The starting design is an antibody Fv against the nucleoid-associated protein HMPREF0863_00316 from Bacillota.

Target: MNMQSLLKQAQKMQKELAKAEELLNKQTYDSTMGGGVVKVTVKGSMEIETICIDEALLEKDGKEDLEEMLKSAINDALSKAVKDKEQKMNALTGGVKMPGGF

Starting design: VH: QVQLVQSGAEVKKPGSSVKVSCKASGGSSDRLVIGWVRQAPGQGLEWVGSVNINRGTTNYARKFQGRVTITADKSSNIAYMELTSLRFEDTAVYYCARRLDYETPYGTPSFHFAFGVWGQGTTVTVSS VL: QSALTQPPSASGSPGQSVTISCTGTYNDVGRFVDVSWYQQHAGKVPKLMIFEDSKRPSGVPDRFSGSKSGNTASLTVSGLQAEDEADYYCSSFELTRREYVFGGGTKLTVL

Backbone model:
Amino acid sequence: MNMQSLLKQAQKMQKELAKAEELLNKQTYDSTMGGGVVKVTVKGSMEIETICIDEALLEKDGKEDLEEMLKSAINDALSKAVKDKEQKMNALTGGVKMPGGF
Amino acid sequence: QVQLVQSGAEVKKPGSSVKVSCKASGGSSDRLVIGWVRQAPGQGLEWVGSVNINRGTTNYARKFQGRVTITADKSSNIAYMELTSLRFEDTAVYYCARRLDYETPYGTPSFHFAFGVWGQGTTVTVSS
Amino acid sequence: QSALTQPPSASGSPGQSVTISCTGTYNDVGRFVDVSWYQQHAGKVPKLMIFEDSKRPSGVPDRFSGSKSGNTASLTVSGLQAEDEADYYCSSFELTRREYVFGGGTKLTVL
Repeated sequence: MNMQSLLKQAQKMQKELAKAEELLNKQTYDSTMGGGVVKVTVKGSMEIETICIDEALLEKDGKEDLEEMLKSAINDALSKAVKDKEQKMNALTGGVKMPGGF
Repeated sequence: QVQLVQSGAEVKKPGSSVKVSCKASGGSSDRLVIGWVRQAPGQGLEWVGSVNINRGTTNYARKFQGRVTITADKSSNIAYMELTSLRFEDTAVYYCARRLDYETPYGTPSFHFAFGVWGQGTTVTVSS
Repeated sequence: QSALTQPPSASGSPGQSVTISCTGTYNDVGRFVDVSWYQQHAGKVPKLMIFEDSKRPSGVPDRFSGSKSGNTASLTVSGLQAEDEADYYCSSFELTRREYVFGGGTKLTVL
């Protein structure tokens, strides 16, 4: 295998990894709190896709519980996304470092 | 480890007031919510109200609205429940309990409508 | 009178399974979320056995299980032991009134 062939293989792997990451960024991850009273969905891009809140929490008396449940659901959904993306990207590389990425 | 220690037994006359304390130790967070649950002799558990110790915000069962005041001292982690205009049927053991403060499997704080740690109870007897 | 209805008693022989029901009565007004179950031995403080319908706190034996279907939650005690003889209370949060509600309790007797 010559040097030009190795460079082409590395460039192909780079493009495949970038495409895989783009697909992972579109995956969704959700979390619920309070038995479904608050539900949050995030994307692998770490953007929040949806927030669903039970109307019972939309009064002043529910503010503290709403704030706590939202914080918990958002952080949990983001943690799921981070862990899933790490596992899937590691599986794609098999732990092998590319020559330019030592 | 969280522990809840309550004030001692009280004997009161009808029409008077009682104030029970609950000190939380072994844990500290902005999620320290103390609920008050009572149990009359031979009867079941009944929620009275709750307080977030750090914020001082309260929630009362409608049955006790107007007769109960729940307060907190953030600096000492003590919650108080005061019940006024005492009646014979207010004779009960009064428990404080901490709302569950667990983490999700991903290591983030979760939220649950449950009481995990309970104080030893304070017996309040209303008699003439 | 509680909005969560439990049978007043239940019984079983050692080694058997017993199921205690907890049924909500607010069909058209309230919603109950996060069912929890508490065990209370005579003269002792309540102990949390199940939270979020079916989850066990650390230190609770796996022979205690919880479930919920529709408006009814259930606590099942399998492999019944003499030490399981106690009062059992379900509890839930009623969303409309923002109140914790306890069932009336079930006295479990081990025969």

Numbering is sequential along each chain. All structures and effects on binding are computed, not measured.

Heavy-chain CDR-H1 and CDR-H2 meet an acidic helical patch at target Glu64, Glu67 and Glu68. CDR-H3 follows that helix toward target Lys83 and covers target Met33 and Met69. The light chain sits by target Val37, Asp54 and Asp61.

## Step 1

Problem: Heavy-chain Arg55→Glu + Phe113→Leu replaces a CDR-H2 salt bridge to target Glu67 and a CDR-H3 ring against target Gly34. What happens to binding?

Solution: Predicted binding is greatly impaired, and no reliable pose emerges. Glutamate may be repelled by the acidic patch, but either substitution could be responsible.

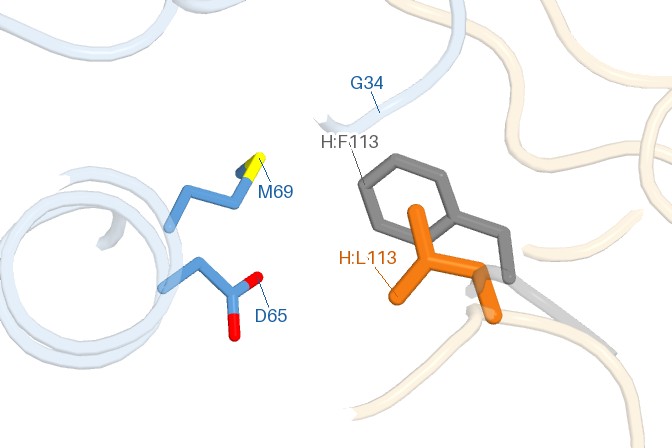
Heavy-chain Phe113→Leu on the earlier pose, with the old side chain gray, the new orange, and target Gly34, Asp65 and Met69 blue. The close-ups each come from a single predicted structure, whose polar contacts are dashed; the text counts only contacts that most of the models share.

## Step 2

Problem: Heavy-chain Arg31 in CDR-H1 pairs with target Glu68, while heavy-chain Phe111 in CDR-H3 lies against target Met33, Asp65, Glu68 and Met69. Would Arg31→Asp + Phe111→Asp hurt the grip?

Solution: Yes, predicted binding weakens sharply, leaving the placement uncertain. Added acid beside target carboxylates and lost aromatic packing are both plausible causes.

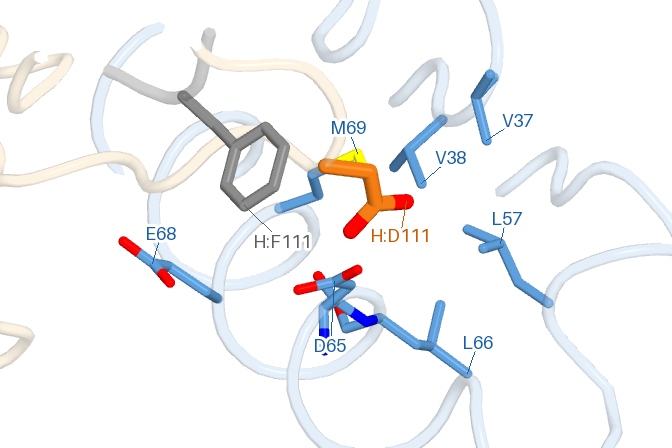
Heavy-chain Phe111→Asp on the earlier pose, near target Asp65, Glu68 and Met69.

## Step 3

Problem: Heavy-chain Phe113 touches target Gly34. Light-chain Arg98 in CDR-L3 hydrogen-bonds to the target's Ala56 backbone and touches its Asp61. Does heavy-chain Phe113→Thr + light-chain Arg98→Met hold on more tightly?

Solution: Seemingly not; the modelled grip loosens greatly. Threonine offers less packing surface and methionine cannot donate that hydrogen bond, but without a dependable pose these explanations are tentative.

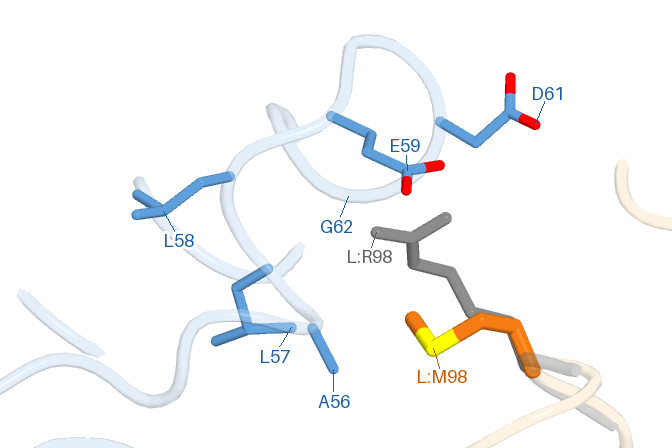
Light-chain Arg98→Met on the earlier pose, near target Ala56 and Asp61.

## Step 4

Problem: Heavy-chain Asn52 in CDR-H2 and Thr104 in CDR-H3 hydrogen-bond to target Glu64 and Asp76, respectively. Is Asn52→Gly + Thr104→Tyr a downgrade from the running best?

Solution: Yes, a predicted downgrade, with no trustworthy pose. Glycine removes a hydrogen-bonding side chain and tyrosine adds bulk; either could matter.

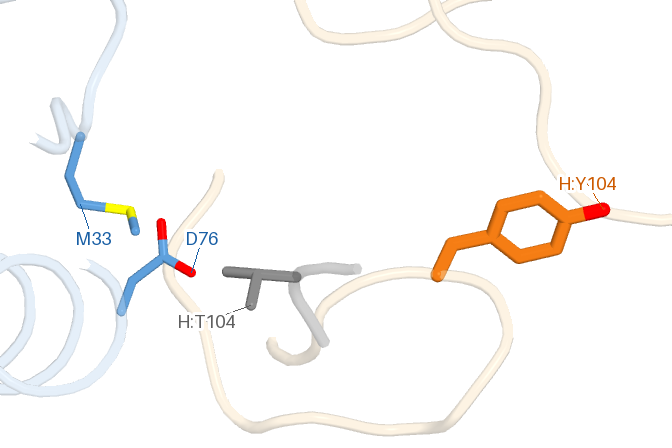
Heavy-chain Thr104→Tyr on the earlier pose, with target Met33 and Asp76.

## Step 5

Problem: Light-chain Leu95 in CDR-L3 rests on target Val37. What does Leu95→Trp do to binding?

Solution: It impairs predicted binding. Tryptophan reaches target Val37, Ala56, Leu57 and Met69, but light-chain Val33 leaves target Val37 and heavy-chain Arg31 loses its salt bridge. The larger ring probably unsettles the fit elsewhere.

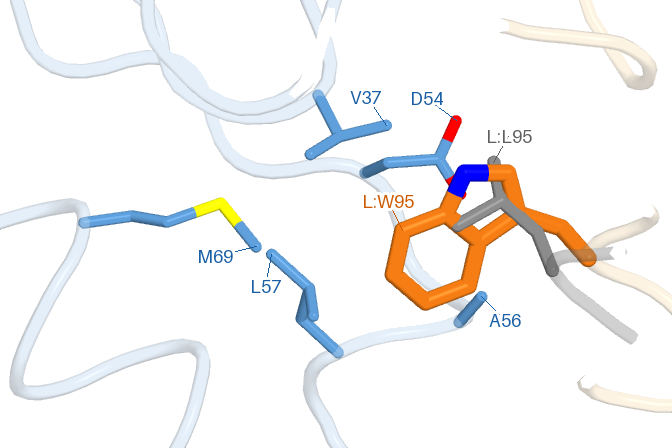
Light-chain Leu95→Trp among target Val37, Ala56, Leu57 and Met69.

## Step 6

Problem: Heavy-chain Thr104 hydrogen-bonds to target Asp76. Would Thr104→Asp hurt the grip?

Solution: Yes, binding is expected to weaken. The new carboxylate sits close to target Asp76, suggesting repulsion. Although some contacts form elsewhere, heavy-chain Arg31 and Arg99 lose salt bridges to target Glu68 and Asp65, respectively.

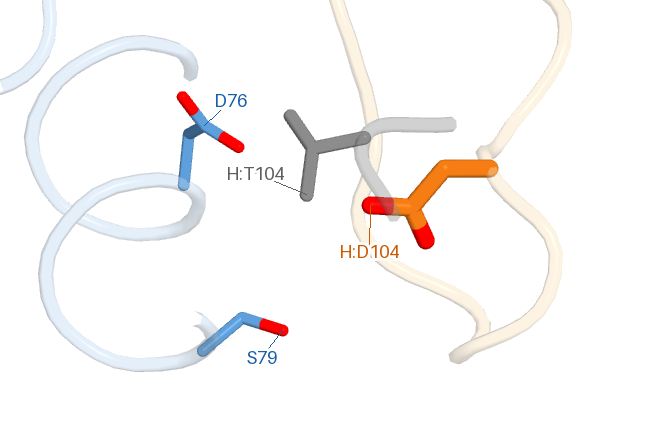
Heavy-chain Thr104→Asp near target Asp76 and Ser79, with the old binder on the new pose.

## Step 7

Problem: Heavy-chain Thr57 in CDR-H2 hydrogen-bonds to target Glu64. Does Thr57→His hold on more tightly?

Solution: Seemingly not; the predicted grip stays similar. Histidine rests against the same glutamate, so the hydrogen bond appears dispensable or offset by packing.

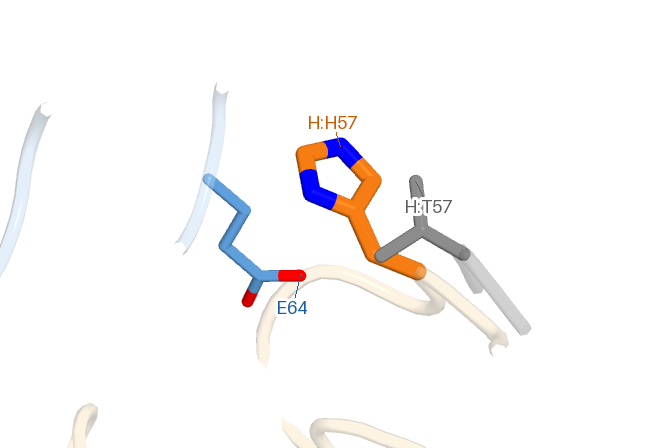
Heavy-chain Thr57→His beside target Glu64.

## Step 8

Problem: Heavy-chain Asp30 in CDR-H1 only grazes target Lys71. Should Asp30→Gly be considered a downgrade?

Solution: No, the prediction is essentially a lateral move. Glycine makes no lasting contact, and the aspartate probably contributes little at this edge.

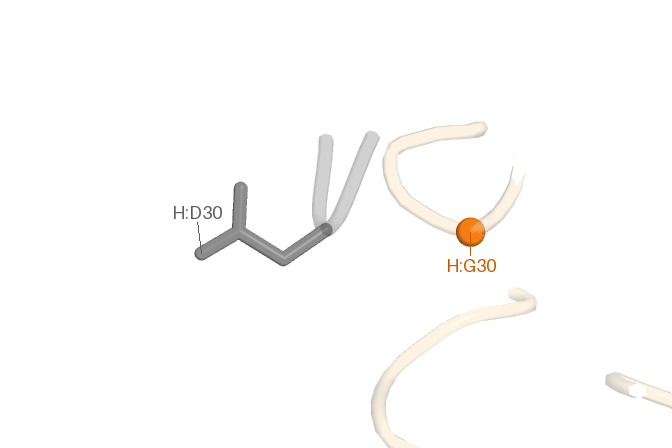
Heavy-chain Asp30→Gly, with the old binder on the new pose and no target residue near enough to draw.

## Step 9

Problem: Heavy-chain Arg31 lies against target Glu68 and forms a salt bridge with it. How does Arg31→Leu affect binding?

Solution: Predicted binding hardly changes. Leucine keeps the packing without the charge, suggesting that losing this salt bridge does not by itself explain step 2.

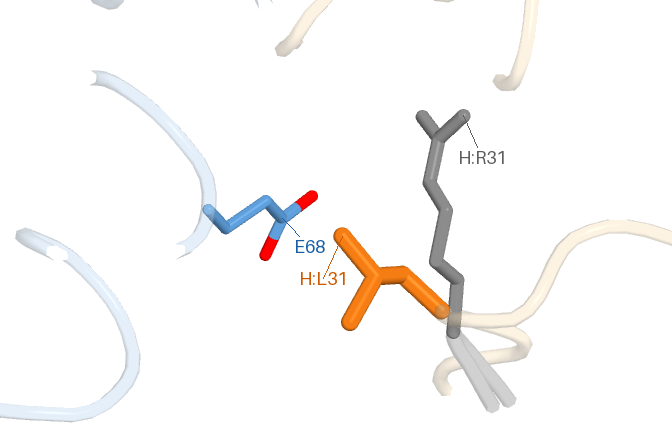
Heavy-chain Arg31→Leu beside target Glu68.

## Step 10

Problem: Heavy-chain Asn52 hydrogen-bonds to target Glu64, while heavy-chain His112 in CDR-H3 has no consistent target contact. Would Asn52→Arg + His112→Ser hurt the grip?

Solution: No, it improves predicted binding, and this variant replaces the starting design as the running best. Arginine forms salt bridges with target Glu64, Asp65 and Glu68, although heavy-chain Arg31, Arg55 and Arg99 give up bridges to this patch. Serine stays clear of the target. A long, positive side chain plausibly suits the acidic cluster, but the pair shares the credit.

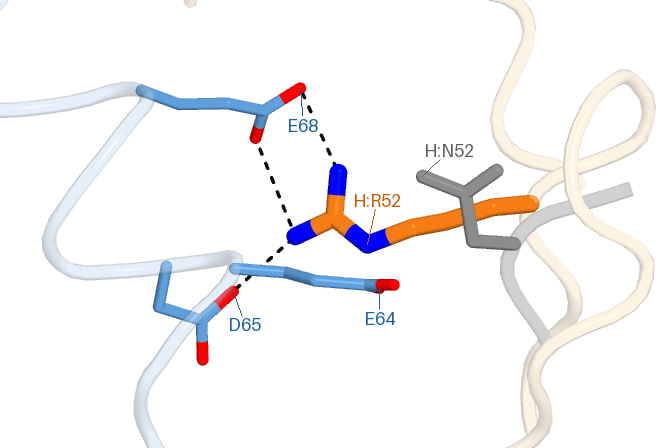
Heavy-chain Asn52→Arg with target Glu64, Asp65 and Glu68.

## Step 11

Problem: The backbone of heavy-chain Pro105 in CDR-H3 hydrogen-bonds to target Lys83. Does Pro105→Glu hold on more tightly?

Solution: Seemingly not; the computed grip stays similar. Glutamate merely brushes the lysine, which now bonds to the backbone of heavy-chain Tyr106, perhaps compensating.

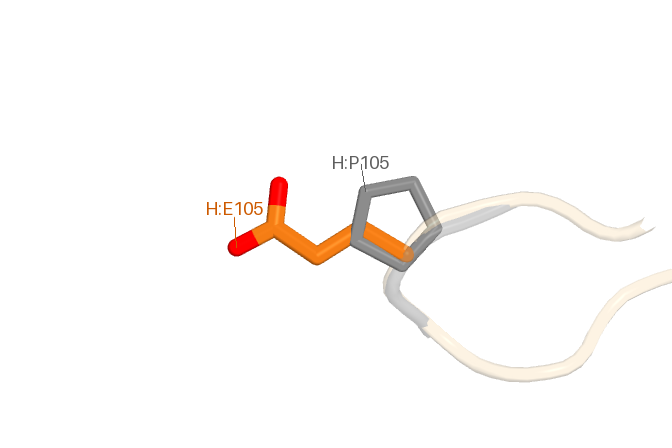
Heavy-chain Pro105→Glu, with no target residue near enough to draw.

## Step 12

Problem: Heavy-chain Thr104 still hydrogen-bonds to target Asp76. Is Thr104→His a downgrade from the running best?

Solution: No, it is predicted to be about level. Histidine bonds to target Ser72 and Asp76, while heavy-chain Thr108 loses contacts with target Asp76 and Ser79. Unlike aspartate, histidine retains a hydrogen-bond donor, which may explain the tolerance.

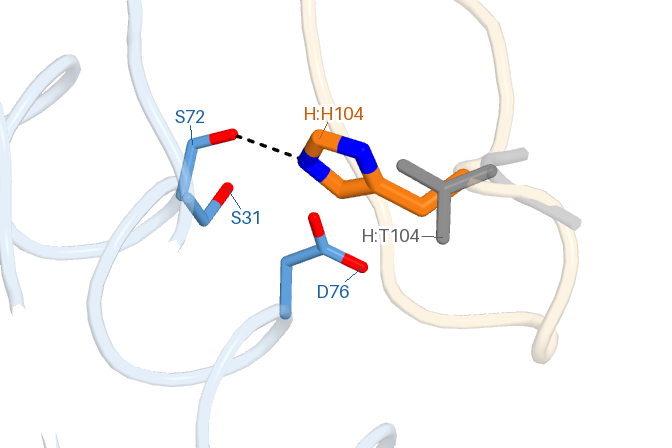
Heavy-chain Thr104→His with target Ser31, Ser72 and Asp76.

## Step 13

Problem: Heavy-chain Pro105 bonds through its backbone to target Lys83, and heavy-chain Tyr106 lies across target Ser79, Lys80 and Lys83. What does Pro105→Tyr + Tyr106→Arg do to binding?

Solution: It impairs modelled binding. The pose shifts and neither new residue keeps a target contact. Arginine may suit the lysines poorly, or removing proline may loosen the loop.

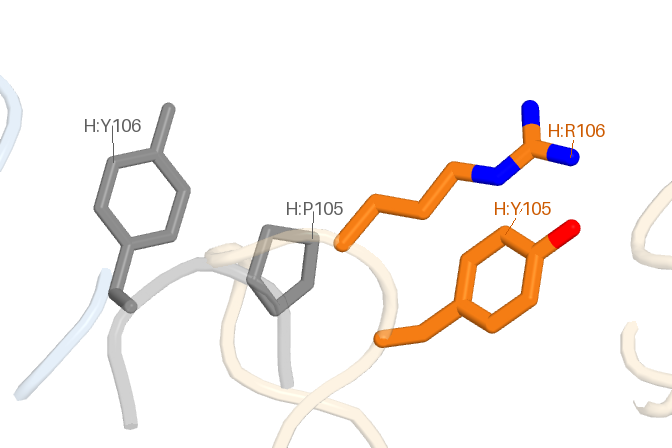
Heavy-chain Pro105→Tyr + Tyr106→Arg, with the old binder on the new pose and no target residue near enough to draw.

## Step 14

Problem: Heavy-chain Arg52 forms salt bridges with target Glu64, Asp65 and Glu68. Would Arg52→Met hurt the grip?

Solution: Yes, predicted binding weakens. Methionine, long but neutral, only skims target Glu64 and Glu68. This single substitution supports a role for arginine's charge in the gain at step 10.

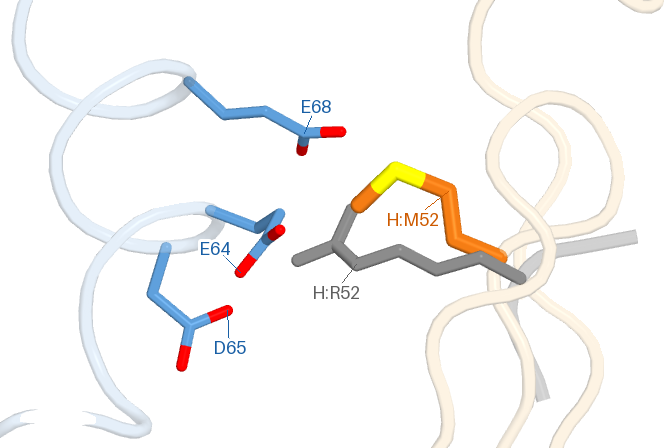
Heavy-chain Arg52→Met with target Glu64, Asp65 and Glu68.

## Step 15

Problem: Heavy-chain Phe113 now touches target Met69, and light-chain Val33 in CDR-L1 touches target Gly34. Does heavy-chain Phe113→Val + light-chain Val33→Phe hold on more tightly?

Solution: Seemingly not; the predicted grip loosens. The new phenylalanine reaches target Gly34, Val37 and Met69, but the new valine loses contact, and light-chain Asp34 loses its bond to the target's Gly35 backbone. A ring supplied from the other chain apparently cannot stand in for the original.

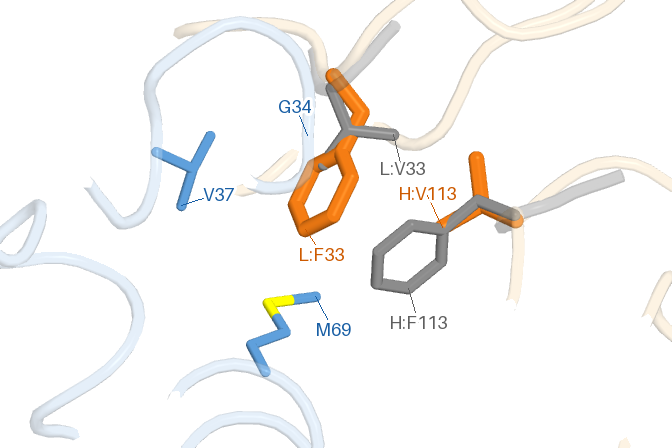
Heavy-chain Phe113→Val + light-chain Val33→Phe with target Gly34, Val37 and Met69.

## Step 16

Problem: Heavy-chain Ser110 in CDR-H3 lightly brushes target Met33 and Ser72. Should Ser110→Ala be considered a downgrade?

Solution: No, it is a predicted upgrade and is kept. Alanine settles against target Met33 as heavy-chain Phe111 leaves it, and heavy-chain Arg99 regains its bridge to target Asp65. A small nonpolar group likely suits methionine better than a hydroxyl does.

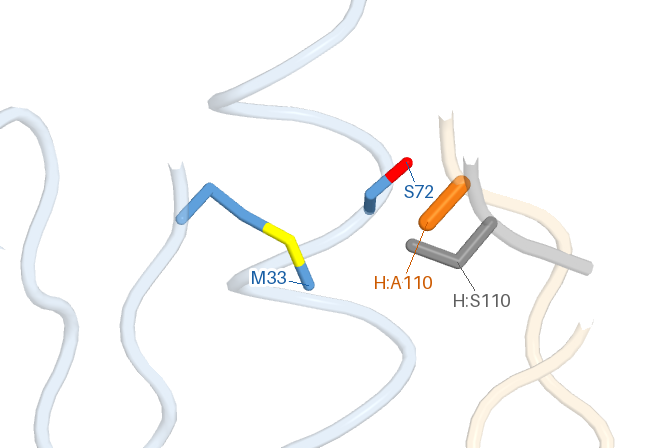
Heavy-chain Ser110→Ala with target Met33 and Ser72.

## What this target wants

The overall best design carries heavy-chain Asn52→Arg + Ser110→Ala + His112→Ser. Its predicted binding is far better than the start's, with moderate confidence in the modelled interface.

Final design: VH: QVQLVQSGAEVKKPGSSVKVSCKASGGSSDRLVIGWVRQAPGQGLEWVGSVRINRGTTNYARKFQGRVTITADKSSNIAYMELTSLRFEDTAVYYCARRLDYETPYGTPAFSFAFGVWGQGTTVTVSS VL: QSALTQPPSASGSPGQSVTISCTGTYNDVGRFVDVSWYQQHAGKVPKLMIFEDSKRPSGVPDRFSGSKSGNTASLTVSGLQAEDEADYYCSSFELTRREYVFGGGTKLTVL

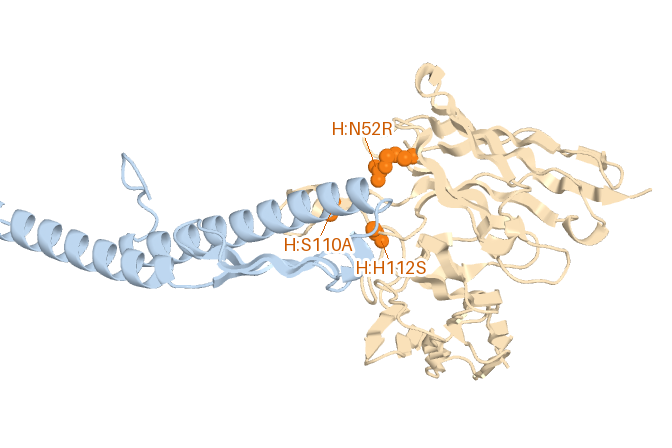
The final complex, with the target pale blue, the binder pale orange and the substituted side chains as orange spheres.

The predictions favor positive charge aimed at target Asp65 and Glu68, supplied by heavy-chain Arg52 alongside the untested Arg99. They also favor small, nonpolar alanine at heavy-chain 110 against target Met33, and a hydrogen-bond donor at heavy-chain 104 facing target Asp76.

They support keeping the aromatic heavy-chain Tyr106, Phe111 and Phe113 along the target helix, and light-chain Arg98 near target Asp61, although that evidence comes only from paired substitutions. Heavy-chain positions 30, 31, 57 and 105 each tolerate a substitution without gain.

The predictions disfavor acidic side chains facing the target's carboxylates and extra bulk near target Val37, where a larger side chain can touch more of the target and still give a poorer design.